A nanobody against a PqqD family protein

The target is a PqqD family protein from Neomicrococcus lactis, possibly a single domain of it.

Target sequence: MMTTIRYKIMPDCAFEYFKSETPTALVVCATPGSRAMVLSSTGTLIWDALTREFQTESDIVIAISEQAGVSPDVISDDVRETLTSLHESGLIEQG

Starting nanobody: DVQLQASGGGSVQAGGSLRLSCVASQNLDFFYFMGWYRQVPGSQRERVALIIGRGTDYAGSVEGRFTISRDNAKNSIYLQMNNLKPEDSAVYYCRAYRGEDYWGQGTQVTVSS

The predicted pose of the binder on its target:
Amino acid sequence: MMTTIRYKIMPDCAFEYFKSETPTALVVCATPGSRAMVLSSTGTLIWDALTREFQTESDIVIAISEQAGVSPDVISDDVRETLTSLHESGLIEQG
Amino acid sequence: DVQLQASGGGSVQAGGSLRLSCVASQNLDFFYFMGWYRQVPGSQRERVALIIGRGTDYAGSVEGRFTISRDNAKNSIYLQMNNLKPEDSAVYYCRAYRGEDYWGQGTQVTVSS
């Protein structure tokens, strides 16, 4: 039917979580053309759900929504927006 | 040390309203998400309402009657409960999550017919 878009963390990315007042992650990859990002709040939660193996957007939404005990549609727009931004910055691979 | 203090419970007749409050010892942006759960004796806690990201989510049994909100200046979330029914009687707990769960002590809501 439709091709299912999948995402994974780029192999050469390093990231670190900060115990600041707001949940914060810094993500940096060595890949040429990538740009470092500072993620906060929901973006940090979404990054924490990513792995170095391919996952669909739906897999990511379900993982977070099961942890929070909510329906997937509550957070699906935030997940899509964050994945788009991360991919545009060269921090995750689309496959 | 993170602490949550829930309050605002009480007794009310069916059709009435109550507003629950939960005050955190932290700025609310510290948490990934927050919400309200309730429990009757002999049952597991059930989700009532959550704020996560830009969304809110409600249990079907309370949708349209309950509203969750937050006030960052007061480090507080609220549950406005309207058109209360006897089956809403429970101990209500606030929950906050930042890689681990934090729970308030709970506040009793009793709705008489």
């Amino acid at each position: 039917m439709m091709t299912t878009i999948r995402y994974k963390i780029m192999p050469d990315c390093a990231f670190e979580y900060f115990k600041s007042e707001t949940p914060t992650a810094l993500v940096v990859c060595a890949t040429p053309g990538s740009r470092a990002m500072v993620l906060s709040s929901t973006g940090t939660l979404i990054w924490d759900a990513l792995t170095r193996e391919f996952q669909t957007e739906s897999d990511i939404v379900i993982a977070i929504s099961e942890q929070a005990g909510v329906s997937p549609d509550v957070i699906s727009d935030d997940v899509r927006e964050t994945l788009t931004s991360l991919h545009e910055s060269g921090l995750i691979e689309q496959g | 040390d993170v602490q949550l203090q829930a309050s605002g419970g009480g007794s009310v007749q069916a059709g009435g309203s109550l507003r629950l409050s939960c005050v955190a010892s932290q700025n609310l942006d510290f948490f990934y998400f927050m919400g309200w759960y309730r429990q009757v004796p002999g049952s597991q806690r059930e989700r009532v309402a959550l704020i996560i990201g830009r969304g809110t989510d409600y249990a079907g049994s309370v949708e349209g009657r309950f509203t969750i909100s937050r006030d960052n200046a007061k480090n507080s979330i609220y549950l406005q409960m309207n058109n209360l029914k006897p089956e809403d009687s429970a101990v209500y707990y606030c929950r906050a999550y930042r890689g681990e769960d934090y729970w308030g002590q709970g506040t009793q809501v009793t709705v008489s017919s």

The site on the target includes a loop from Lys19 to Pro23, a patch around Ser41, Thr44 and Leu45, and a partly helical stretch running from Gln67 through Val70 and Val74 to the acidic Asp78 and Glu81.

Numbering is sequential along each chain and follows no antibody scheme. Every swap is in the binder and is made on the running best, initially the starting nanobody. All structures and outcomes here are computed predictions, not measurements.

1. What's the likely effect of Arg95→Leu, in CDR3, where the arginine only grazes target Gln67 and Ala68? Likely a large loss in binding. The variant cannot be placed reliably on the target, and such light contacts do not explain why.

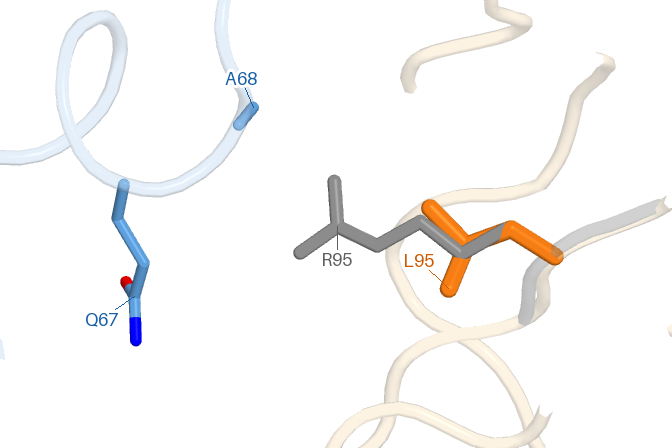
Arg95→Leu laid onto the earlier pose, with the old side chain gray, the new one orange, and target Gln67 and Ala68 blue. The close-ups each come from a single predicted structure, whose polar contacts are dashed; a bond that most other predictions lack is treated as absent in the text.

2. Is binding worse or better with Arg98→Tyr, which replaces a CDR3 residue resting on target Pro23? Neither; it is predicted to be about unchanged, and the swap is not kept. Tyrosine lies against target Pro23, Ser41 and Leu45 and hydrogen-bonds to the Ser41 backbone. The pose shifts and CDR1 trades some contacts for others, so gains and losses may cancel.

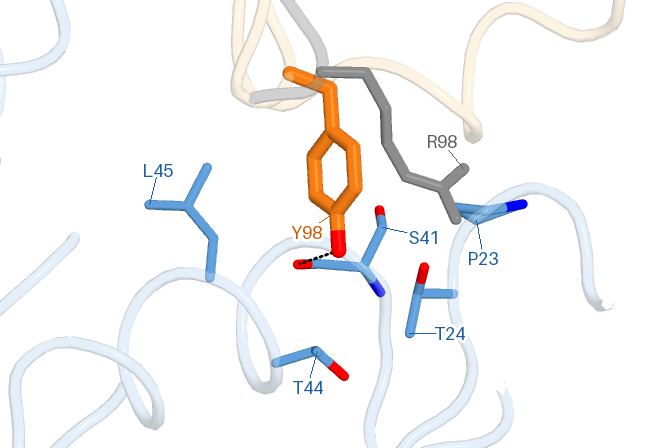
Arg98→Tyr near target Pro23, Ser41 and Leu45, with the old binder laid onto the new pose.

3. CDR1's Phe30 touches target Glu21, while CDR3's Tyr97 packs against and hydrogen-bonds to target Gln67. Does Phe30→Arg with Tyr97→Phe improve or worsen binding? It worsens predicted binding greatly, leaving no dependable pose. Phenylalanine lacks tyrosine's hydrogen-bonding hydroxyl, but either swap could be responsible.

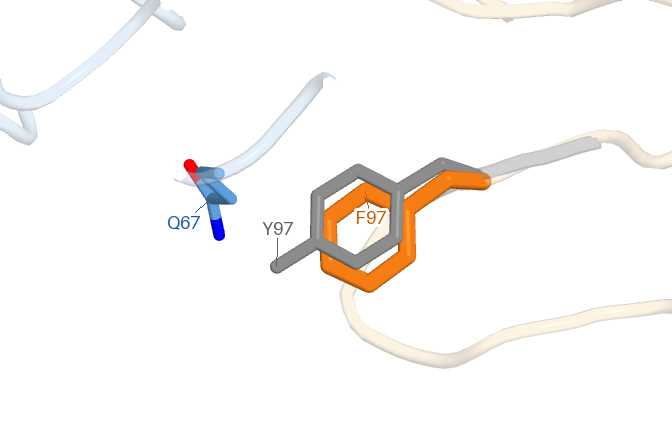
Tyr97→Phe laid onto the earlier pose, beside target Gln67.

4. CDR2's Arg54 forms salt bridges with target Asp78 and Glu81, and binder Arg98 rests on target Pro23. Does Arg54→Tyr with Arg98→Phe compromise binding? Yes, predicted binding is compromised. The docking becomes uncertain. Removing two positive charges may suit this acidic target poorly, though neither swap is isolated.

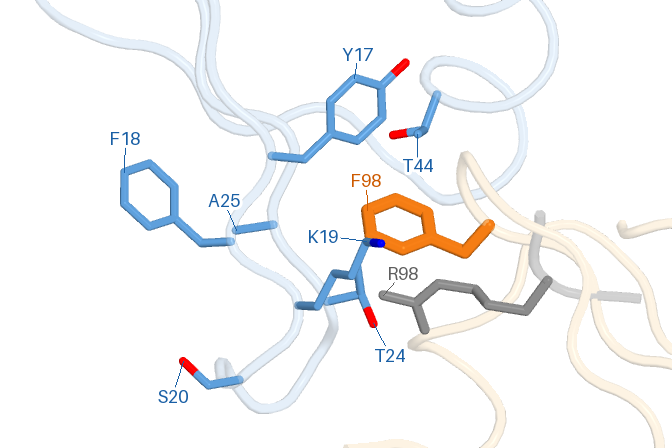
Arg98→Phe with target Tyr17, Phe18, Lys19 and Thr44.

5. Binder Phe30 meets target Glu21, and CDR2's Leu50 meets target Val70. Is Phe30→Lys with Leu50→Asn a help, a hindrance, or neither? A predicted hindrance. No convincing complex emerges. Polar asparagine is plausibly a poor partner for valine, although the lysine may also contribute.

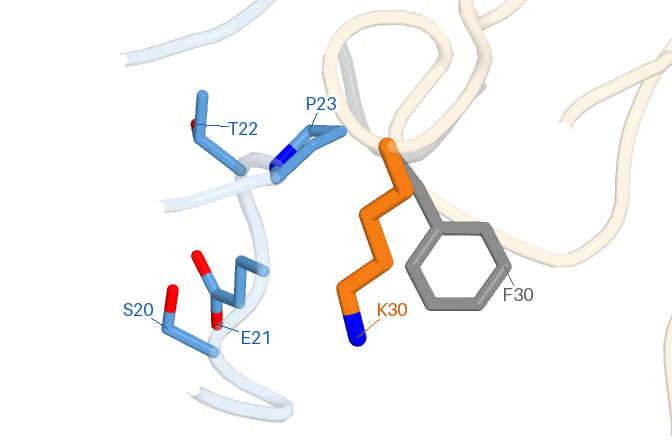
Phe30→Lys laid onto the earlier pose, beside target Ser20 to Pro23.

6. Claim: Phe33→Gly, which removes a CDR1 ring lying on target Ala68, gives a better binder than the running best. Agree or disagree? Agree; it is predicted to bind better and becomes the running best. Glycine makes no lasting target contact, but binder Tyr97 now reaches target Ala68. Removing the ring probably lets neighboring side chains settle against the target.

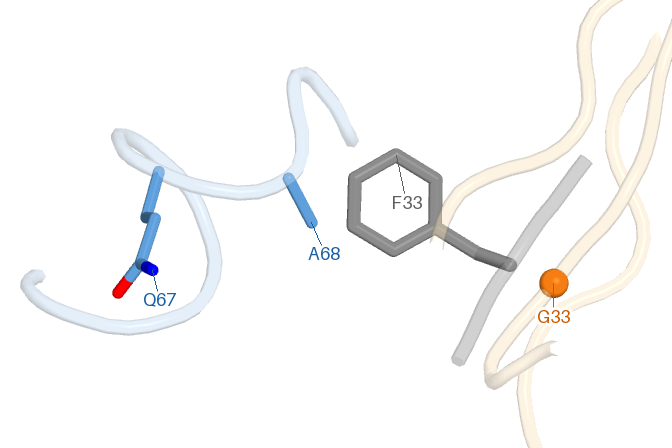
Phe33→Gly beside target Gln67 and Ala68.

7. CDR1's Asp29 brushes target Glu21 to Pro23, and binder Arg95 now hydrogen-bonds to the backbone of target Ala68. What's the likely effect of Asp29→Leu with Arg95→Tyr? Likely a large loss in binding, with no reliable pose. Both trials replacing Arg95 fare badly, suggesting that its long, hydrogen-donating side chain matters, but Leu29 may share the blame here.

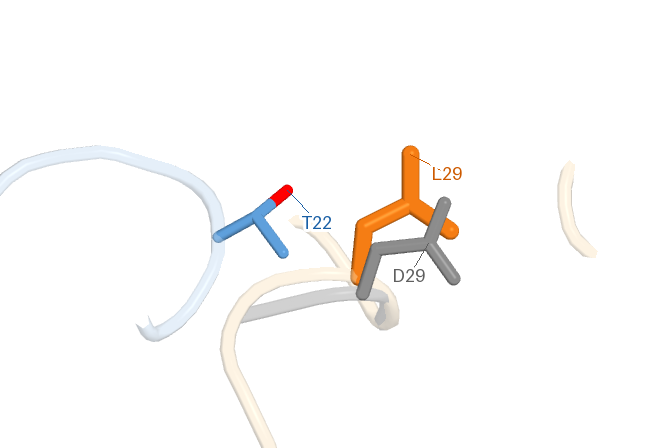
Asp29→Leu laid onto the earlier pose, beside target Thr22.

8. Binder Phe30 lies on target Glu21, while CDR2's Gly55 hardly reaches target Val74 and Asp78. Is binding worse or better with Phe30→Leu and Gly55→Arg? Better, by prediction, and both join Gly33 in the running best. Leucine keeps the Glu21 contact, while arginine lies against Val74 and forms a salt bridge with Asp78. Binder Asp29 and framework Arg47 gain hydrogen bonds to target Thr22 and Ser71 respectively, though binder Ile52 and Arg54 lose some contacts. Arginine's nonpolar stem and charged tip seem well matched to this helix, but the credit belongs to the pair.

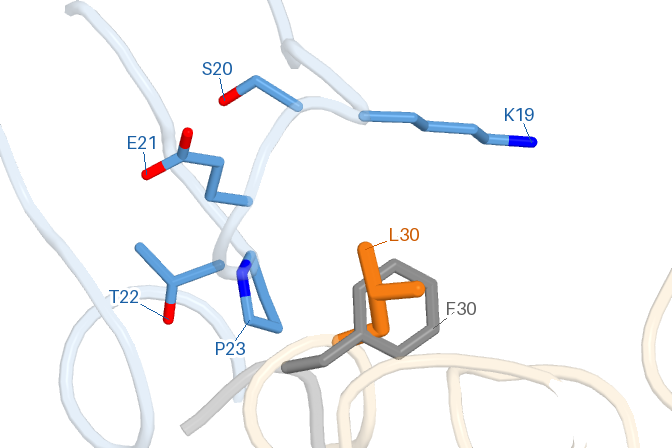
Phe30→Leu beside target Lys19 to Pro23.

9. CDR2's Asp57 touches target Val70 and Val74 and hydrogen-bonds to Ser71, while binder Tyr97 covers target Gln67 and Ala68. Does Asp57→Val with Tyr97→Thr improve or worsen binding? It worsens it sharply in the prediction, and no clear placement is found. Valine's side chain cannot hydrogen-bond and threonine lacks the ring's reach, so both could hurt.

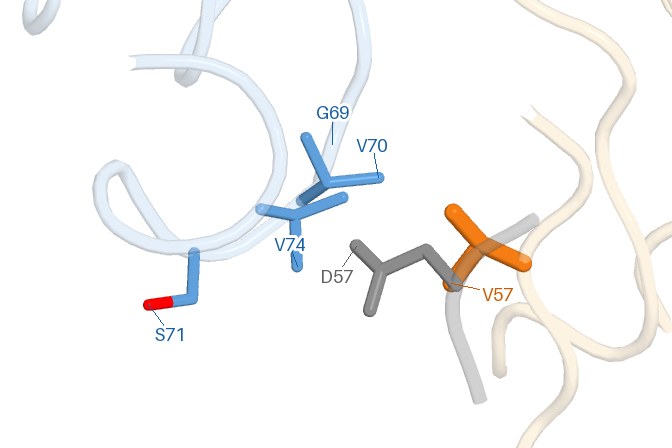
Asp57→Val with target Gly69, Val70, Ser71 and Val74.

10. Does Gly33→Tyr, at a position with no persistent target contact, compromise binding? Yes, predicted binding is severely compromised. Tyrosine touches target Ala68 and hydrogen-bonds to the Gln67 backbone, but binder Asp29, Arg47 and Asp57 lose hydrogen bonds. Like the original phenylalanine, this ring probably spoils the wider fit despite its local contacts.

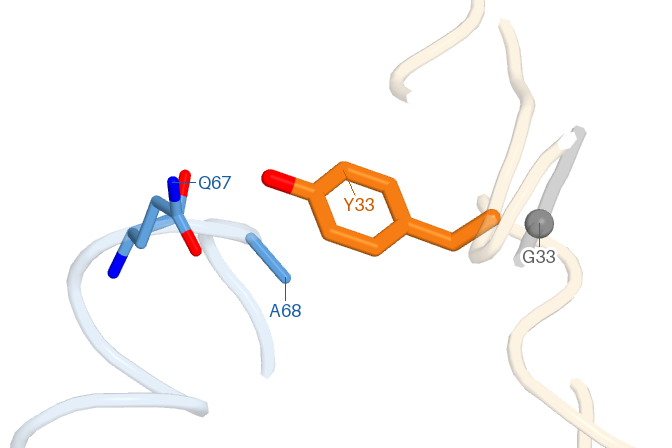
Gly33→Tyr beside target Gln67 and Ala68.

11. In CDR2, Ile52 sits against target Leu45 and Val70, and Arg54 pairs with target Asp78. What's your verdict on Ile52→Val with Arg54→Tyr: a help, a hindrance, or neither? A hindrance to modelled binding. Valine keeps Val70 but loses Leu45, tyrosine only skims Asp78, and binder Asp29 loses its bond to target Thr22. Reduced nonpolar packing or the change at position 54 could explain the decline.

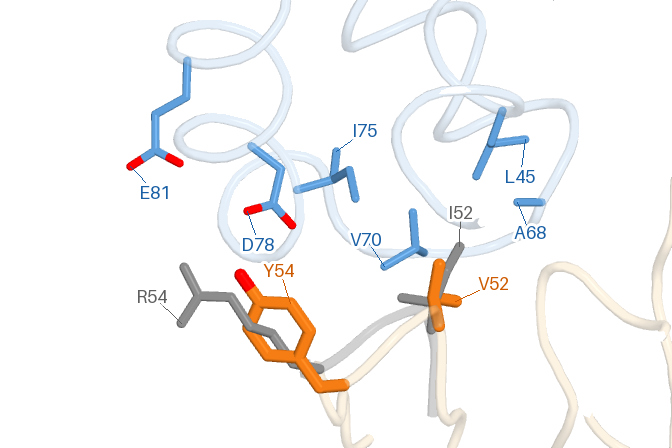
Ile52→Val and Arg54→Tyr with target Leu45, Val70, Asp78 and Glu81.

12. Claim: Arg54→Ser alone, replacing that same partner of target Asp78, beats the running best. Agree or disagree? Disagree; predicted binding is about equal, and Arg54 stays. Serine holds no steady contact, so the salt bridge looks dispensable, perhaps because binder Arg55 also pairs with Asp78. The loss in trial 11 therefore more likely reflects the shorter valine or the bulky tyrosine.

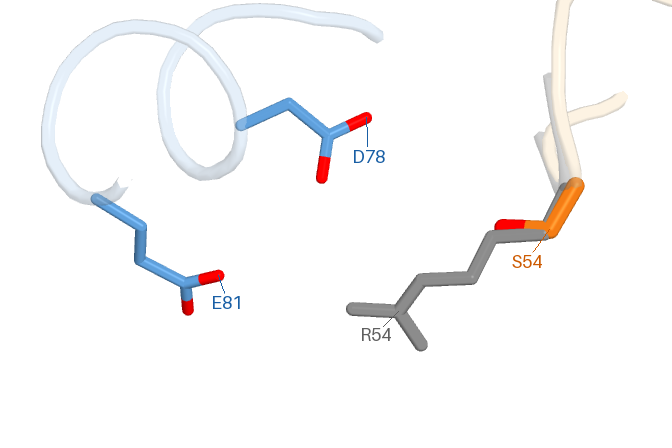
Arg54→Ser with target Asp78 and Glu81.

13. What's the likely effect of Asp29→Gln, where the aspartate's backbone hydrogen-bonds to target Thr22? Likely a large loss in binding. The variant has no trustworthy pose. A backbone bond does not explain a side-chain preference; aspartate may help shape CDR1.

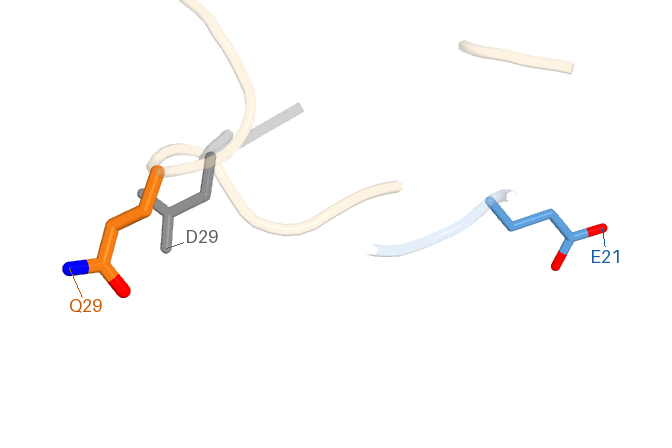
Asp29→Gln with target Glu21.

14. Binder Leu30 touches target Glu21, and binder Tyr97 covers target Gln67 and Ala68. Is binding worse or better with Leu30→Arg and Tyr97→Phe? Far worse, as computed. The placement is again uncertain, echoing trial 3. A positive charge near Glu21 does not rescue this pair, and whether the arginine or the missing hydroxyl does the harm remains open.

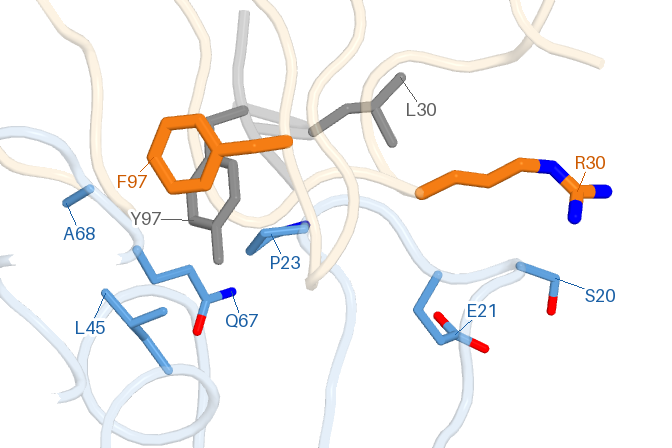
Leu30→Arg and Tyr97→Phe with target Glu21, Pro23, Gln67 and Ala68.

15. CDR1's Tyr32 nestles among target Pro23, Ser41, Thr44 and Leu45, and binder Asp57 hydrogen-bonds to target Ser71. Does Tyr32→Trp with Asp57→Thr improve or worsen binding? It is expected to worsen it greatly. No credible docking results. Tryptophan may be too large for the space, or threonine may fail to reproduce aspartate's bonds.

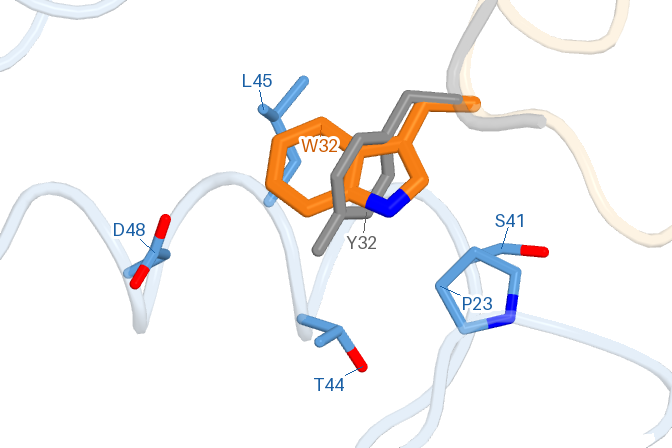
Tyr32→Trp laid onto the earlier pose, among target Pro23, Ser41, Thr44 and Leu45.

16. Does Tyr97→Thr alone, replacing the ring on target Gln67 and Ala68, compromise binding? Yes, predicted binding suffers heavily, and the pose is unresolved. Threonine is probably too short to cover that surface. This swap could by itself account for trial 9.

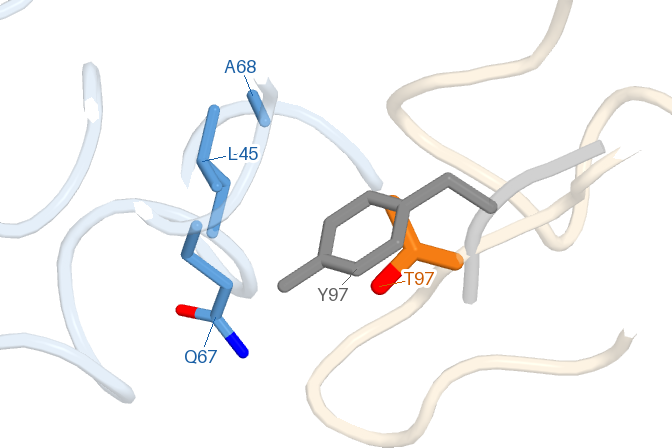
Tyr97→Thr with target Leu45, Gln67 and Ala68.

The overall best comes from trial 8 and carries Phe30→Leu, Phe33→Gly and Gly55→Arg. It is predicted to bind far better than the start, with moderate confidence in the modelled interface.

Final sequence: DVQLQASGGGSVQAGGSLRLSCVASQNLDLFYGMGWYRQVPGSQRERVALIIGRRTDYAGSVEGRFTISRDNAKNSIYLQMNNLKPEDSAVYYCRAYRGEDYWGQGTQVTVSS

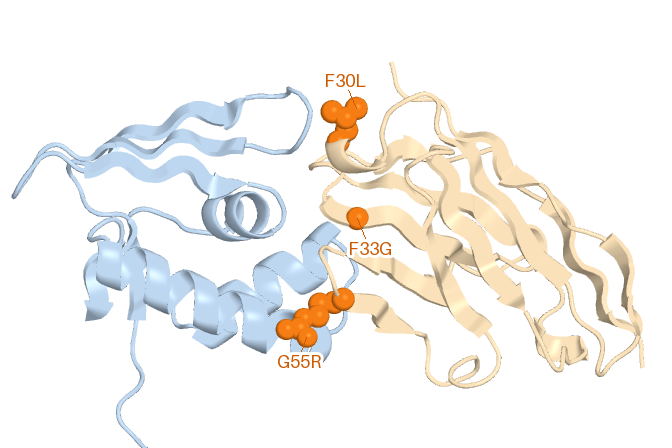
The final complex, with the target pale blue, the binder pale orange and the changed side chains as orange spheres.

Against this target, the predictions favor glycine at binder position 33, which appears to leave room for Tyr97 to cover target Gln67 and Ala68. They also favor keeping binder Asp29 by the target loop and Arg95 by the backbone of target Ala68, and adding Leu30 together with Arg55, which reaches target Val74 and Asp78.

The modelled interface also uses the binder's aromatic Tyr32 against target Pro23 and Leu45, its nonpolar Leu50 and Ile52 around target Val70, and its polar Arg47 and Asp57 at target Ser71, though none of these is tested alone. Binder positions 54 and 98 tolerate serine and tyrosine respectively. The predictions argue against a ring at 33, glutamine at 29, leucine at 95 and threonine at 97, and, less certainly, against a positive charge at 30.